Designing a minibinder against an oxidoreductase dimerisation domain

The site posed two chemical problems at once. An exposed strand offered backbone groups that needed hydrogen-bond partners, and the largely nonpolar surface around it, bordered by lysines, needed covering with side chains of suitable shape and charge. The target was a bacterial protein containing a pyridine nucleotide-disulphide oxidoreductase dimerisation domain. All structures and binding outcomes described here were computed predictions, and none was measured in an experiment.

Target sequence: MAYEKTTFDLSDLDRAISERNNYGMVKVLTKPGKDQILGAAICGPHAGDLLSEFVLSMKHGIGLNKILGTIHAYPTYAEAAKLTAGVWRKNHAPDWVFGLLQTYHRWRRNA

Starting binder, 94 residues: GEEDVEDLASLLSAGAVVEDGFSIAFPAKFEDESEEEEEELFPSLLEMLDEVISSVYGRFSEEEREEAERFLRQAREMIEAYLAARRFLNQLLQ

The two are predicted to dock like this:
């Protein structure tokens, strides 16, 4: 079965940094070109608690886009799921994003 | 009874193995029709778990490394049991 893998390093998680406990990693499998979660593995502080959002999401067909669009309290370990979804979204930024930046740059020059 | 069947189906809808410092979730059921393709995903899930454990292995004490290895074995056993139960249910329900 084809899949895509997205990785978020917990060393970049602000709550973990503030507690000087920023180690570990989140990995998520998705369908190619889609945000549908096929599985998640976590190592690090509170790995079981962090998994709950992925389990709920998988059970109800909630993809990474909806996780990314959900307010997560800051700073928390729970934010790791949102940040993982952010990595996925960044990796799937289409060329239109770059075109939008070019259009904005042109527009600003003409203003 | 019927509640027991629903409880078993709920357990199989999303599987998870959790211990302090480690966790993995695997799919309950894919909306796609190919069950063999779904089963081919599980080695990749276990590889992914091994990768996240490996990322912190040097940080771990000897005891924590033993816990990590035990967790990986438990995850494999749970996934294999889950697949066996799913095959059984599929045969029963057709």
């Amino acid at each position: 079965m084809a899949y895509e893998k997205t990785t978020f390093d917990l060393s970049d998680l602000d709550r973990a940094i503030s507690e000087r406990n920023n180690y570990g990693m989140v990995k998520v499998l998705t369908k190619p070109g889609k945000d549908q979660i096929l599985g998640a593995a976590i190592c690090g502080p509170h790995a079981g608690d962090l998994l709950s959002e992925f389990v709920l999401s998988m059970k109800h067909g909630i993809g990474l886009n909806k996780i990314l669009g959900t307010i997560h309290a800051y700073p928390t370990y729970a934010e790791a799921a949102k940040l993982t979804a952010g990595v996925w979204r960044k990796n799937h930024a289409p060329d239109w994003v770059f075109g939008l930046l070019q259009t904005y740059h042109r527009w600003r020059r003409n203003a | 009874g019927e509640e027991d069947v629903e409880d078993l189906a709920s357990l199989l809808s999303a599987g998870a193995v959790v211990e302090d410092g480690f966790s993995i979730a695997f799919p309950a059921k894919f909306e796609d029709e190919s069950e063999e393709e779904e089963e081919e995903l599980f080695p990749s899930l276990l590889e992914m778990l091994d990768e996240v454990i490996s990322s912190v292995y040097g940080r771990f004490s000897e005891e924590e490394r033993e816990e990590a290895e035990r967790f990986l074995r438990q995850a494999r056993e749970m996934i294999e049991a889950y697949l066996a139960a799913r095959r059984f249910l599929n045969q029963l329900l057709q």

Target residues are always called such below, and all others belong to the binder. In the starting model, the binder's second strand paired with the exposed target strand, with G21, S23 and A25 making backbone hydrogen bonds to target G44, I42 and A40. The binder's second helix lay across the target sheet, presenting L41, L45, M48, L49, V52 and V56. Each mutant was made from the incumbent, the best design up to that point, and compared with it.

The first mutant carried M48L. The methionine sat in the middle of the second helix and reached target K5, K27, V28, L29, A40 and A41. When M48L was introduced, predicted binding was essentially unchanged. Leucine kept all these neighbours except target V28, suggesting that another nonpolar side chain of similar size could do the job. The starting design remained the incumbent.

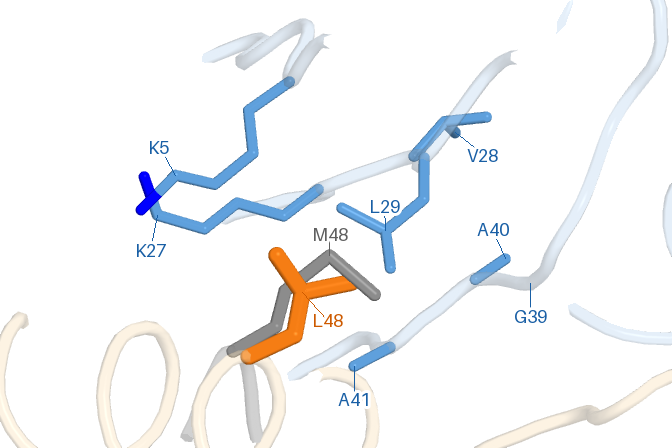
M48L among target K5, K27, V28, L29, A40 and A41, with the old side chain gray, the new one orange and target residues blue. In every panel, a dashed line is a polar contact in that particular model; the text counts only contacts that most of the models share.

E47D/E51Y changed two acids on the same helix. E47 only grazed target Y3, whereas E51 formed salt bridges with target K5 and K27. Per the model, the pair probably impaired recognition of the target. D47 had no steady partner, and Y51 lay against target M25 and K27 without the charge pairing. Losing the salt bridges was the likeliest cost, although the two edits were not separated.

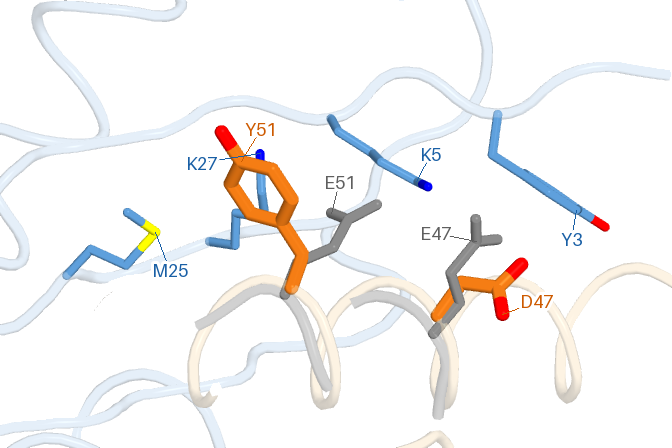
E47D/E51Y beside target Y3, K5, M25 and K27.

E19V replaced a glutamate in the first strand that had no lasting contact with the target. With valine swapped in, the design ended up a weaker predicted binder. The model could no longer place it confidently on the target, and the contacts did not explain why.

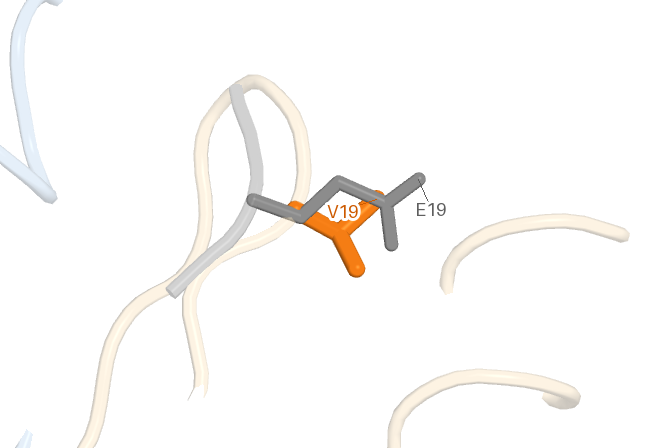
E19V, with no target residue near enough to be drawn.

S55E lengthened and charged a small helix residue that rested on target M25. The prediction for S55E: a worse binder. No reliable pose emerged, so new contacts could not be assigned. A glutamate may have been too large or too costly to desolvate beside the target methionine.

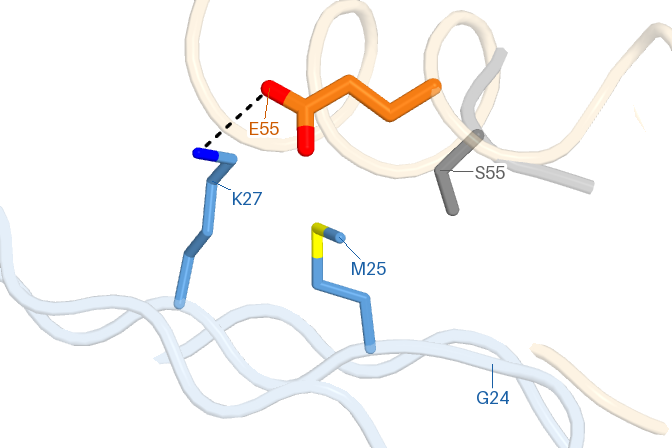
S55E near target G24, M25 and K27.

S55W/R59N put a large aromatic in place of that serine and shortened the arginine that lay against target Y23. If both edits were made, the model indicated, binding would weaken. The pose was again uncertain. Limited room at position 55 would fit both this result and S55E, but R59N could also have contributed.

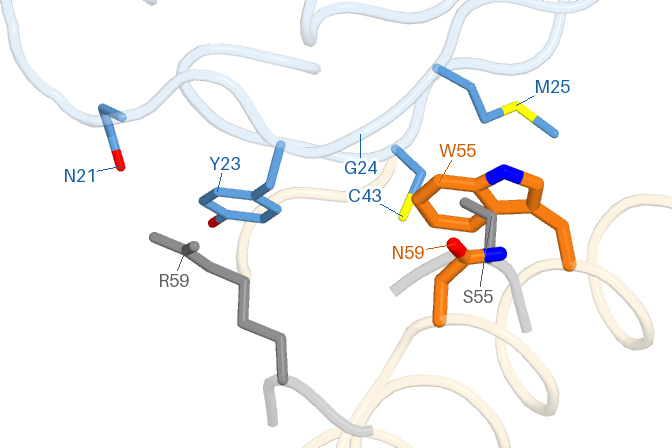
S55W/R59N with target N21, Y23, G24, M25 and C43.

L45K/M48H altered the centre of the helix face, where L45 touched target L29 and G39 and M48 spanned the adjoining sheet. Introduced into the incumbent, the pair was a major setback for predicted binding and left no dependable pose. Placing a charge and a polar ring on a nonpolar patch probably cost them water without offering replacement partners, though the share of each edit was unknown.

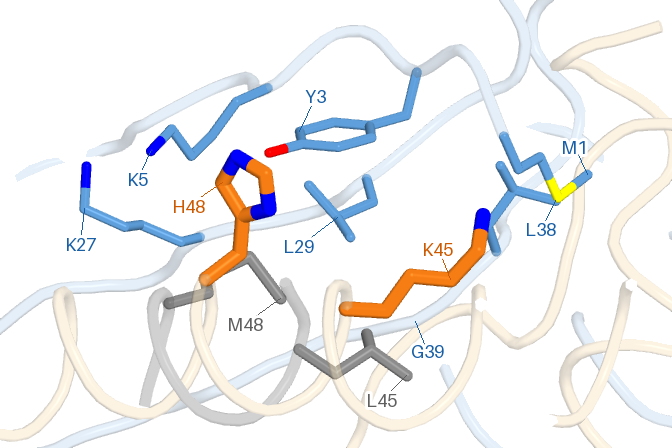
L45K/M48H laid onto the earlier design's pose, with target M1, Y3, K5, K27, L29, L38 and G39.

E51T/S55D removed the acid that paired with target K5 and K27 and placed another a turn further along, where serine had touched target M25. When these edits were introduced, modelled binding weakened, and the binder's placement became uncertain. The aspartate apparently could not stand in for E51, and it may have been unfavorable in itself.

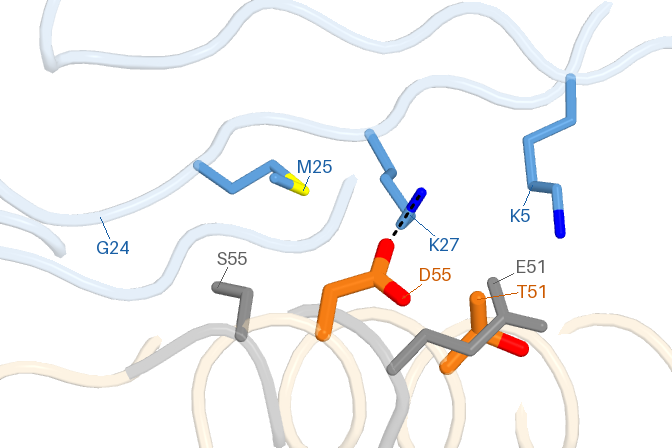
E51T/S55D next to target K5, G24, M25 and K27.

R59L/F60L changed the end of the second helix and the following loop. R59 leaned on target Y23, while F60 only brushed target Y23 and C43. Per the model, the pair probably enhanced recognition, and this mutant became the incumbent. L59 still met target Y23, and L60 made no steady contact. Further away, P27 gained target L38, E47 formed a salt bridge with target K5, and E51 settled against that same lysine. The benefit may have come from a small reseating of the binder, and it could not be assigned to either leucine alone.

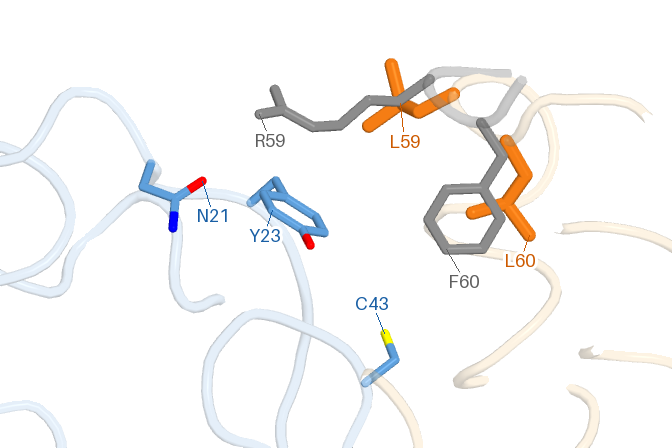
R59L/F60L with target N21, Y23 and C43.

A14V enlarged a first-strand alanine that had no persistent target contact. With valine swapped in, the design ended up a far stronger predicted binder. V14 reached V55, M58 and K59 on a target helix, and A25 also picked up target M58. In exchange, V18 left target G48, P27 left target M58, and E33 lost a salt bridge with target K31. The two added methyl groups probably filled a nonpolar space that alanine had left open. A14V was carried forward with R59L/F60L as the new incumbent.

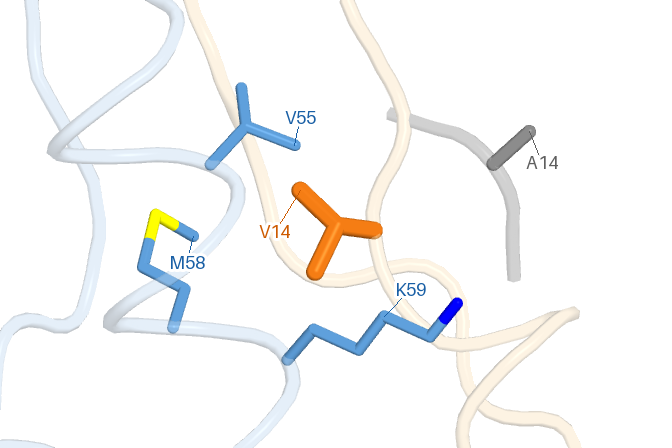
A14V facing target V55, M58 and K59.

L59H replaced a leucine that, in this incumbent, only skimmed target Y23. The computed result for L59H: no appreciable change in binding. Both H59 and V56 now lay against target Y23, while P27 lost target L38. Position 59 seemed to tolerate quite different side chains, and the leucine was retained.

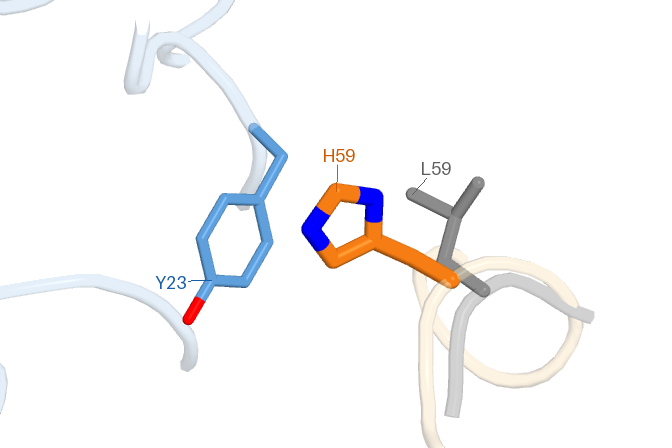
L59H beside target Y23.

E19V/M48L combined two earlier edits on the new background, where E19 still had no steady partner and M48 still spanned the target sheet. If both were introduced, binding was expected to weaken. V19 made no lasting contact, and L48 lacked methionine's contacts with target V28 and L29. V18 regained target G48, but A25, L45 and L49 lost target M58, G39 and A41, respectively. The earlier single mutants pointed toward E19V, although leucine also covered less of the sheet here than before.

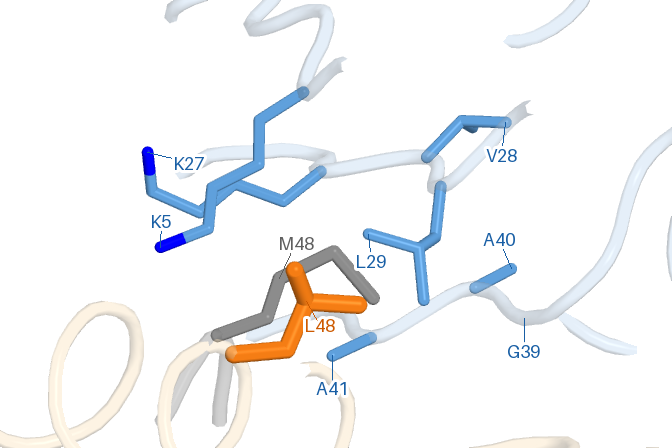
The M48L edit of E19V/M48L, with target K5, K27, V28, L29, G39, A40 and A41.

V56Q put a longer, polar side chain where valine had touched target C43, near the end of the second helix. Introduced into this binder, it was neutral for predicted binding. Q56 kept that contact and hydrogen-bonded to the backbone of target G24, while P27 lost target L38. The new bond may only have repaid the cost of taking the amide out of water. The edit was not kept.

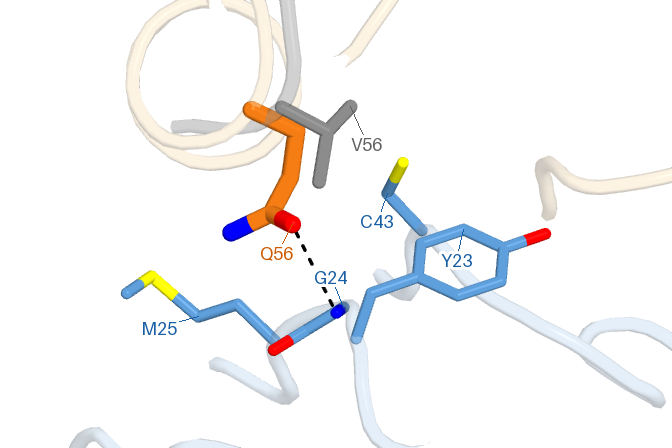
V56Q with target Y23, G24, M25 and C43.

M48E placed an acid where methionine touched both the target lysines K5 and K27 and the nonpolar target residues V28, L29, A40 and A41. When it was introduced into the incumbent, predicted binding weakened sharply. E48 formed salt bridges with both lysines and a hydrogen bond to target Y3, but it gave up target V28, A40 and A41, and E47 lost its bridge to target K5. The new polar bonds apparently could not make up for uncovering the nonpolar floor. That reading also fitted the tolerance of M48L alone and the poor showing of the mutant containing M48H.

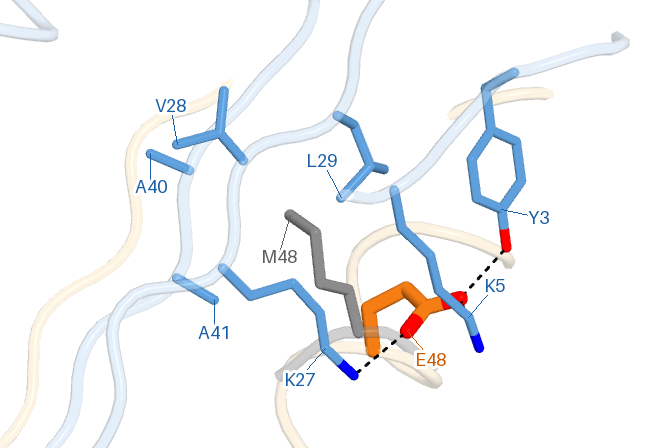
M48E among target Y3, K5, K27, V28, L29, A40 and A41.

E77R reversed a charge on the third helix, at a position with no steady target contact. Per the model, it probably left recognition intact. The arginine found no partner either, as would be expected away from the interface, and the incumbent stood.

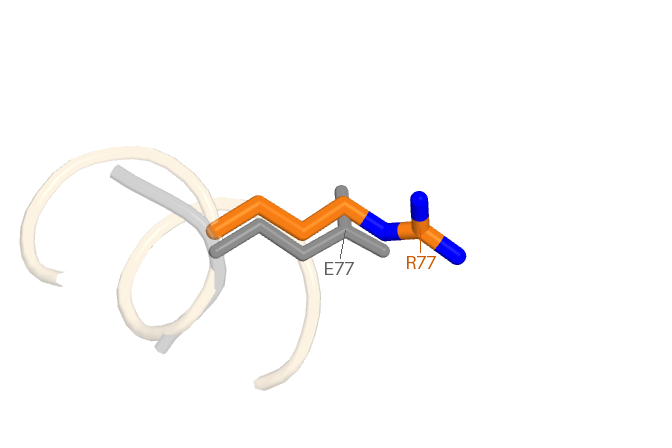
E77R, with no target residue within drawing distance.

V17A/E31Q trimmed a first-strand valine and neutralised a loop glutamate, neither of which consistently touched the target. With both swapped in, the design ended up a weaker binder in the model. The new residues also stayed clear of the target. P27 lost target L38 and M48 lost target K5, while V18 gained target G48. An indirect effect through the binder's own fold was possible, but the contacts did not identify a cause.

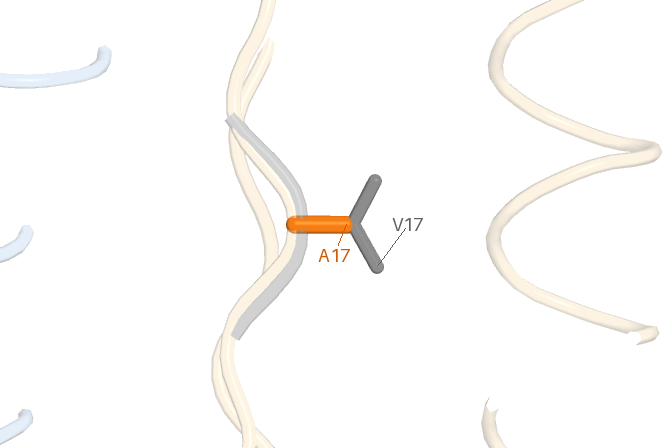
The V17A edit of V17A/E31Q, with no target residue close enough to show.

S23M changed the middle of the paired strand. Besides its backbone bond to target I42, the serine hydrogen-bonded to the backbone of target A47 and nestled against target A47 and L51. The prediction for S23M: a much worse binder. Methionine kept the strand pairing and touched target I42, A47 and L51, but the bond to target A47 disappeared. On the helix, L49 lost target A41 and V52 lost target M25. This spot probably needed a small hydroxyl-bearing residue, although the lost bond could not be separated from the added bulk.

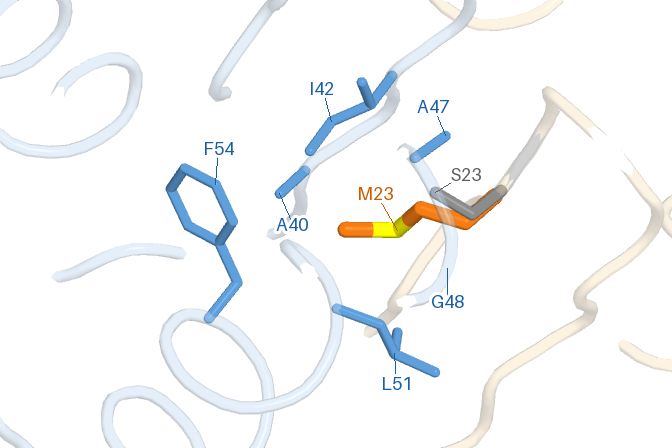
S23M with target A40, I42, A47, G48, L51 and F54.

V14I added one carbon to the valine seated against target V55, M58 and K59. If this edit was made, binding was predicted to weaken greatly. Isoleucine touched the same residues, but A25, P27 and L49 lost target M58, L38 and A41, respectively, while V18 gained target G48 and S44 gained target Y3. Taken with A14V, this suggested a narrow size window, in which alanine fell short, valine fitted and isoleucine pushed neighbouring parts of the interface out of place.

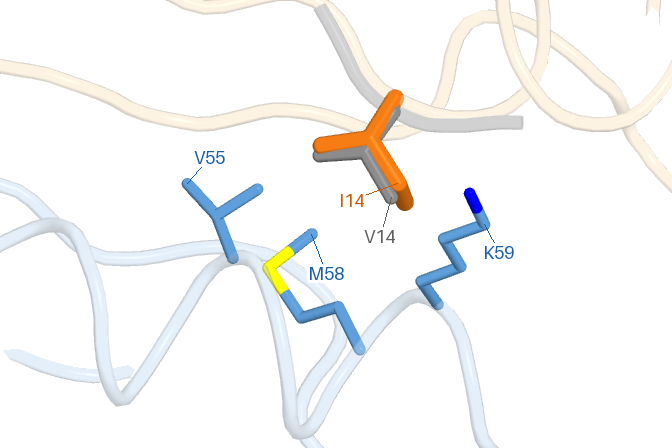
V14I facing target V55, M58 and K59.

V17A/E19V altered two first-strand residues that lacked steady target contacts. Introduced together, they were a setback for computed binding. Neither new residue engaged the target. V18 gained target G48, but I24, M48 and V52 lost target A41, K5 and I42, respectively. Every mutant containing either edit had fared worse, which hinted that this strand helped shape the binding face, though direct contacts offered no explanation.

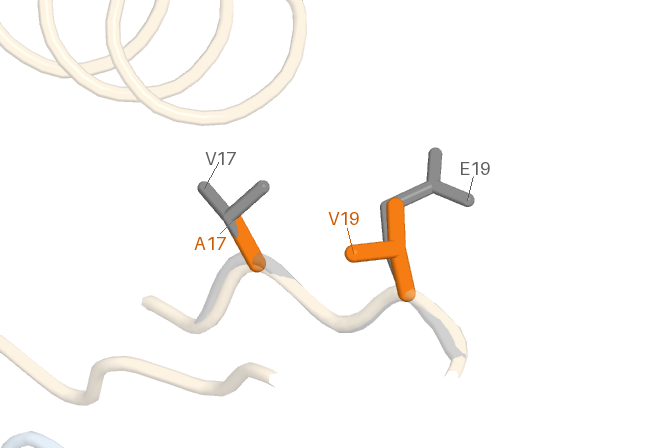
V17A/E19V, with no target residue near enough to appear.

E40Q/L41R changed the start of the second helix. E40 hydrogen-bonded to the backbone of target M1 and touched target Y3, and L41 lay against target Y3 and L38. When the pair was introduced, predicted binding fell steeply. Q40 kept only glancing contact with its former partners, while R41 retained leucine's neighbours and added a hydrogen bond to the backbone of target L38. P27 and F30 gained contacts, but A25 lost target M58 and L49 lost target A41. The lost glutamate bond, the charge placed in a nonpolar setting, or both may have been responsible.

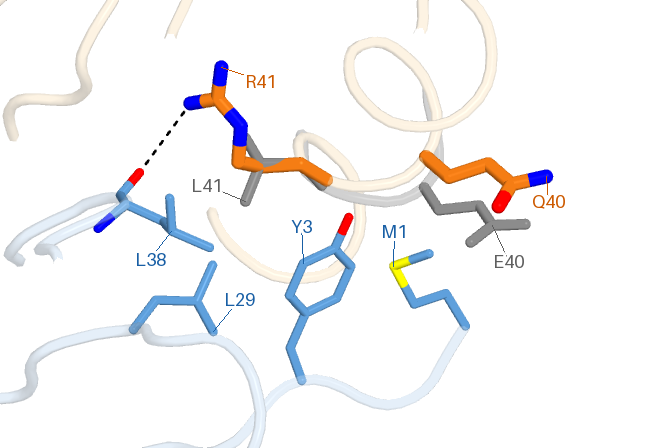
E40Q/L41R with target M1, Y3, L29 and L38.

The best design overall was A14V/R59L/F60L. It was predicted to bind far better than the starting design, and its interface was modelled with confidence.

Final sequence: GEEDVEDLASLLSVGAVVEDGFSIAFPAKFEDESEEEEEELFPSLLEMLDEVISSVYGLLSEEEREEAERFLRQAREMIEAYLAARRFLNQLLQ

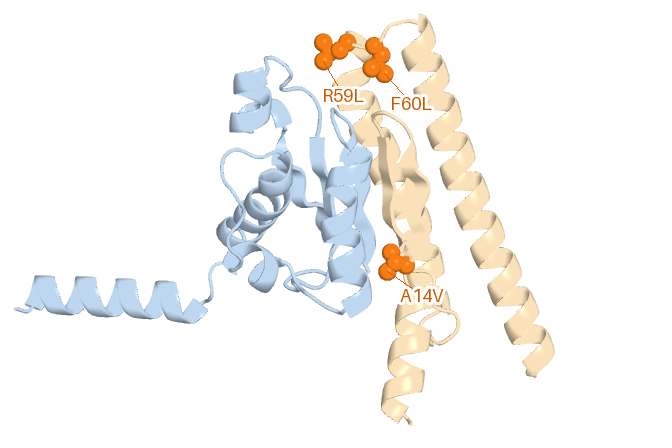
The whole final complex, with the target pale blue, the binder pale orange and the side chains of A14V/R59L/F60L as orange spheres.

Taken together, the predictions favored a binder that paired G21, S23 and A25 with the target strand, kept serine at 23 to bond to the backbone of target A47, and set a valine at 14 against target V55, M58 and K59. That valine was the only gain traced to a single edit. Across the target sheet, the favored helix had a nonpolar face of L41, L45, M48, L49 and V52, although the last two were never varied. Acids sat at its rim, with E40 at target M1, E47 at target K5 and E51 between target K5 and K27. Serine remained the preferred residue at 55, the leucines at 59 and 60 helped as a pair, and V56Q, L59H and E77R were tolerated without benefit.

The predictions argued against extra bulk at 23, isoleucine or alanine at 14, and an acid at 48. Mutants that charged 41 or 45, removed the acid at 40 or 51, or altered V17 or E19 also fared worse, though most of that evidence came from paired edits. New hydrogen bonds and salt bridges did not by themselves improve modelled binding, which appeared to depend more on a close nonpolar fit at the centre, with charges kept to the edge.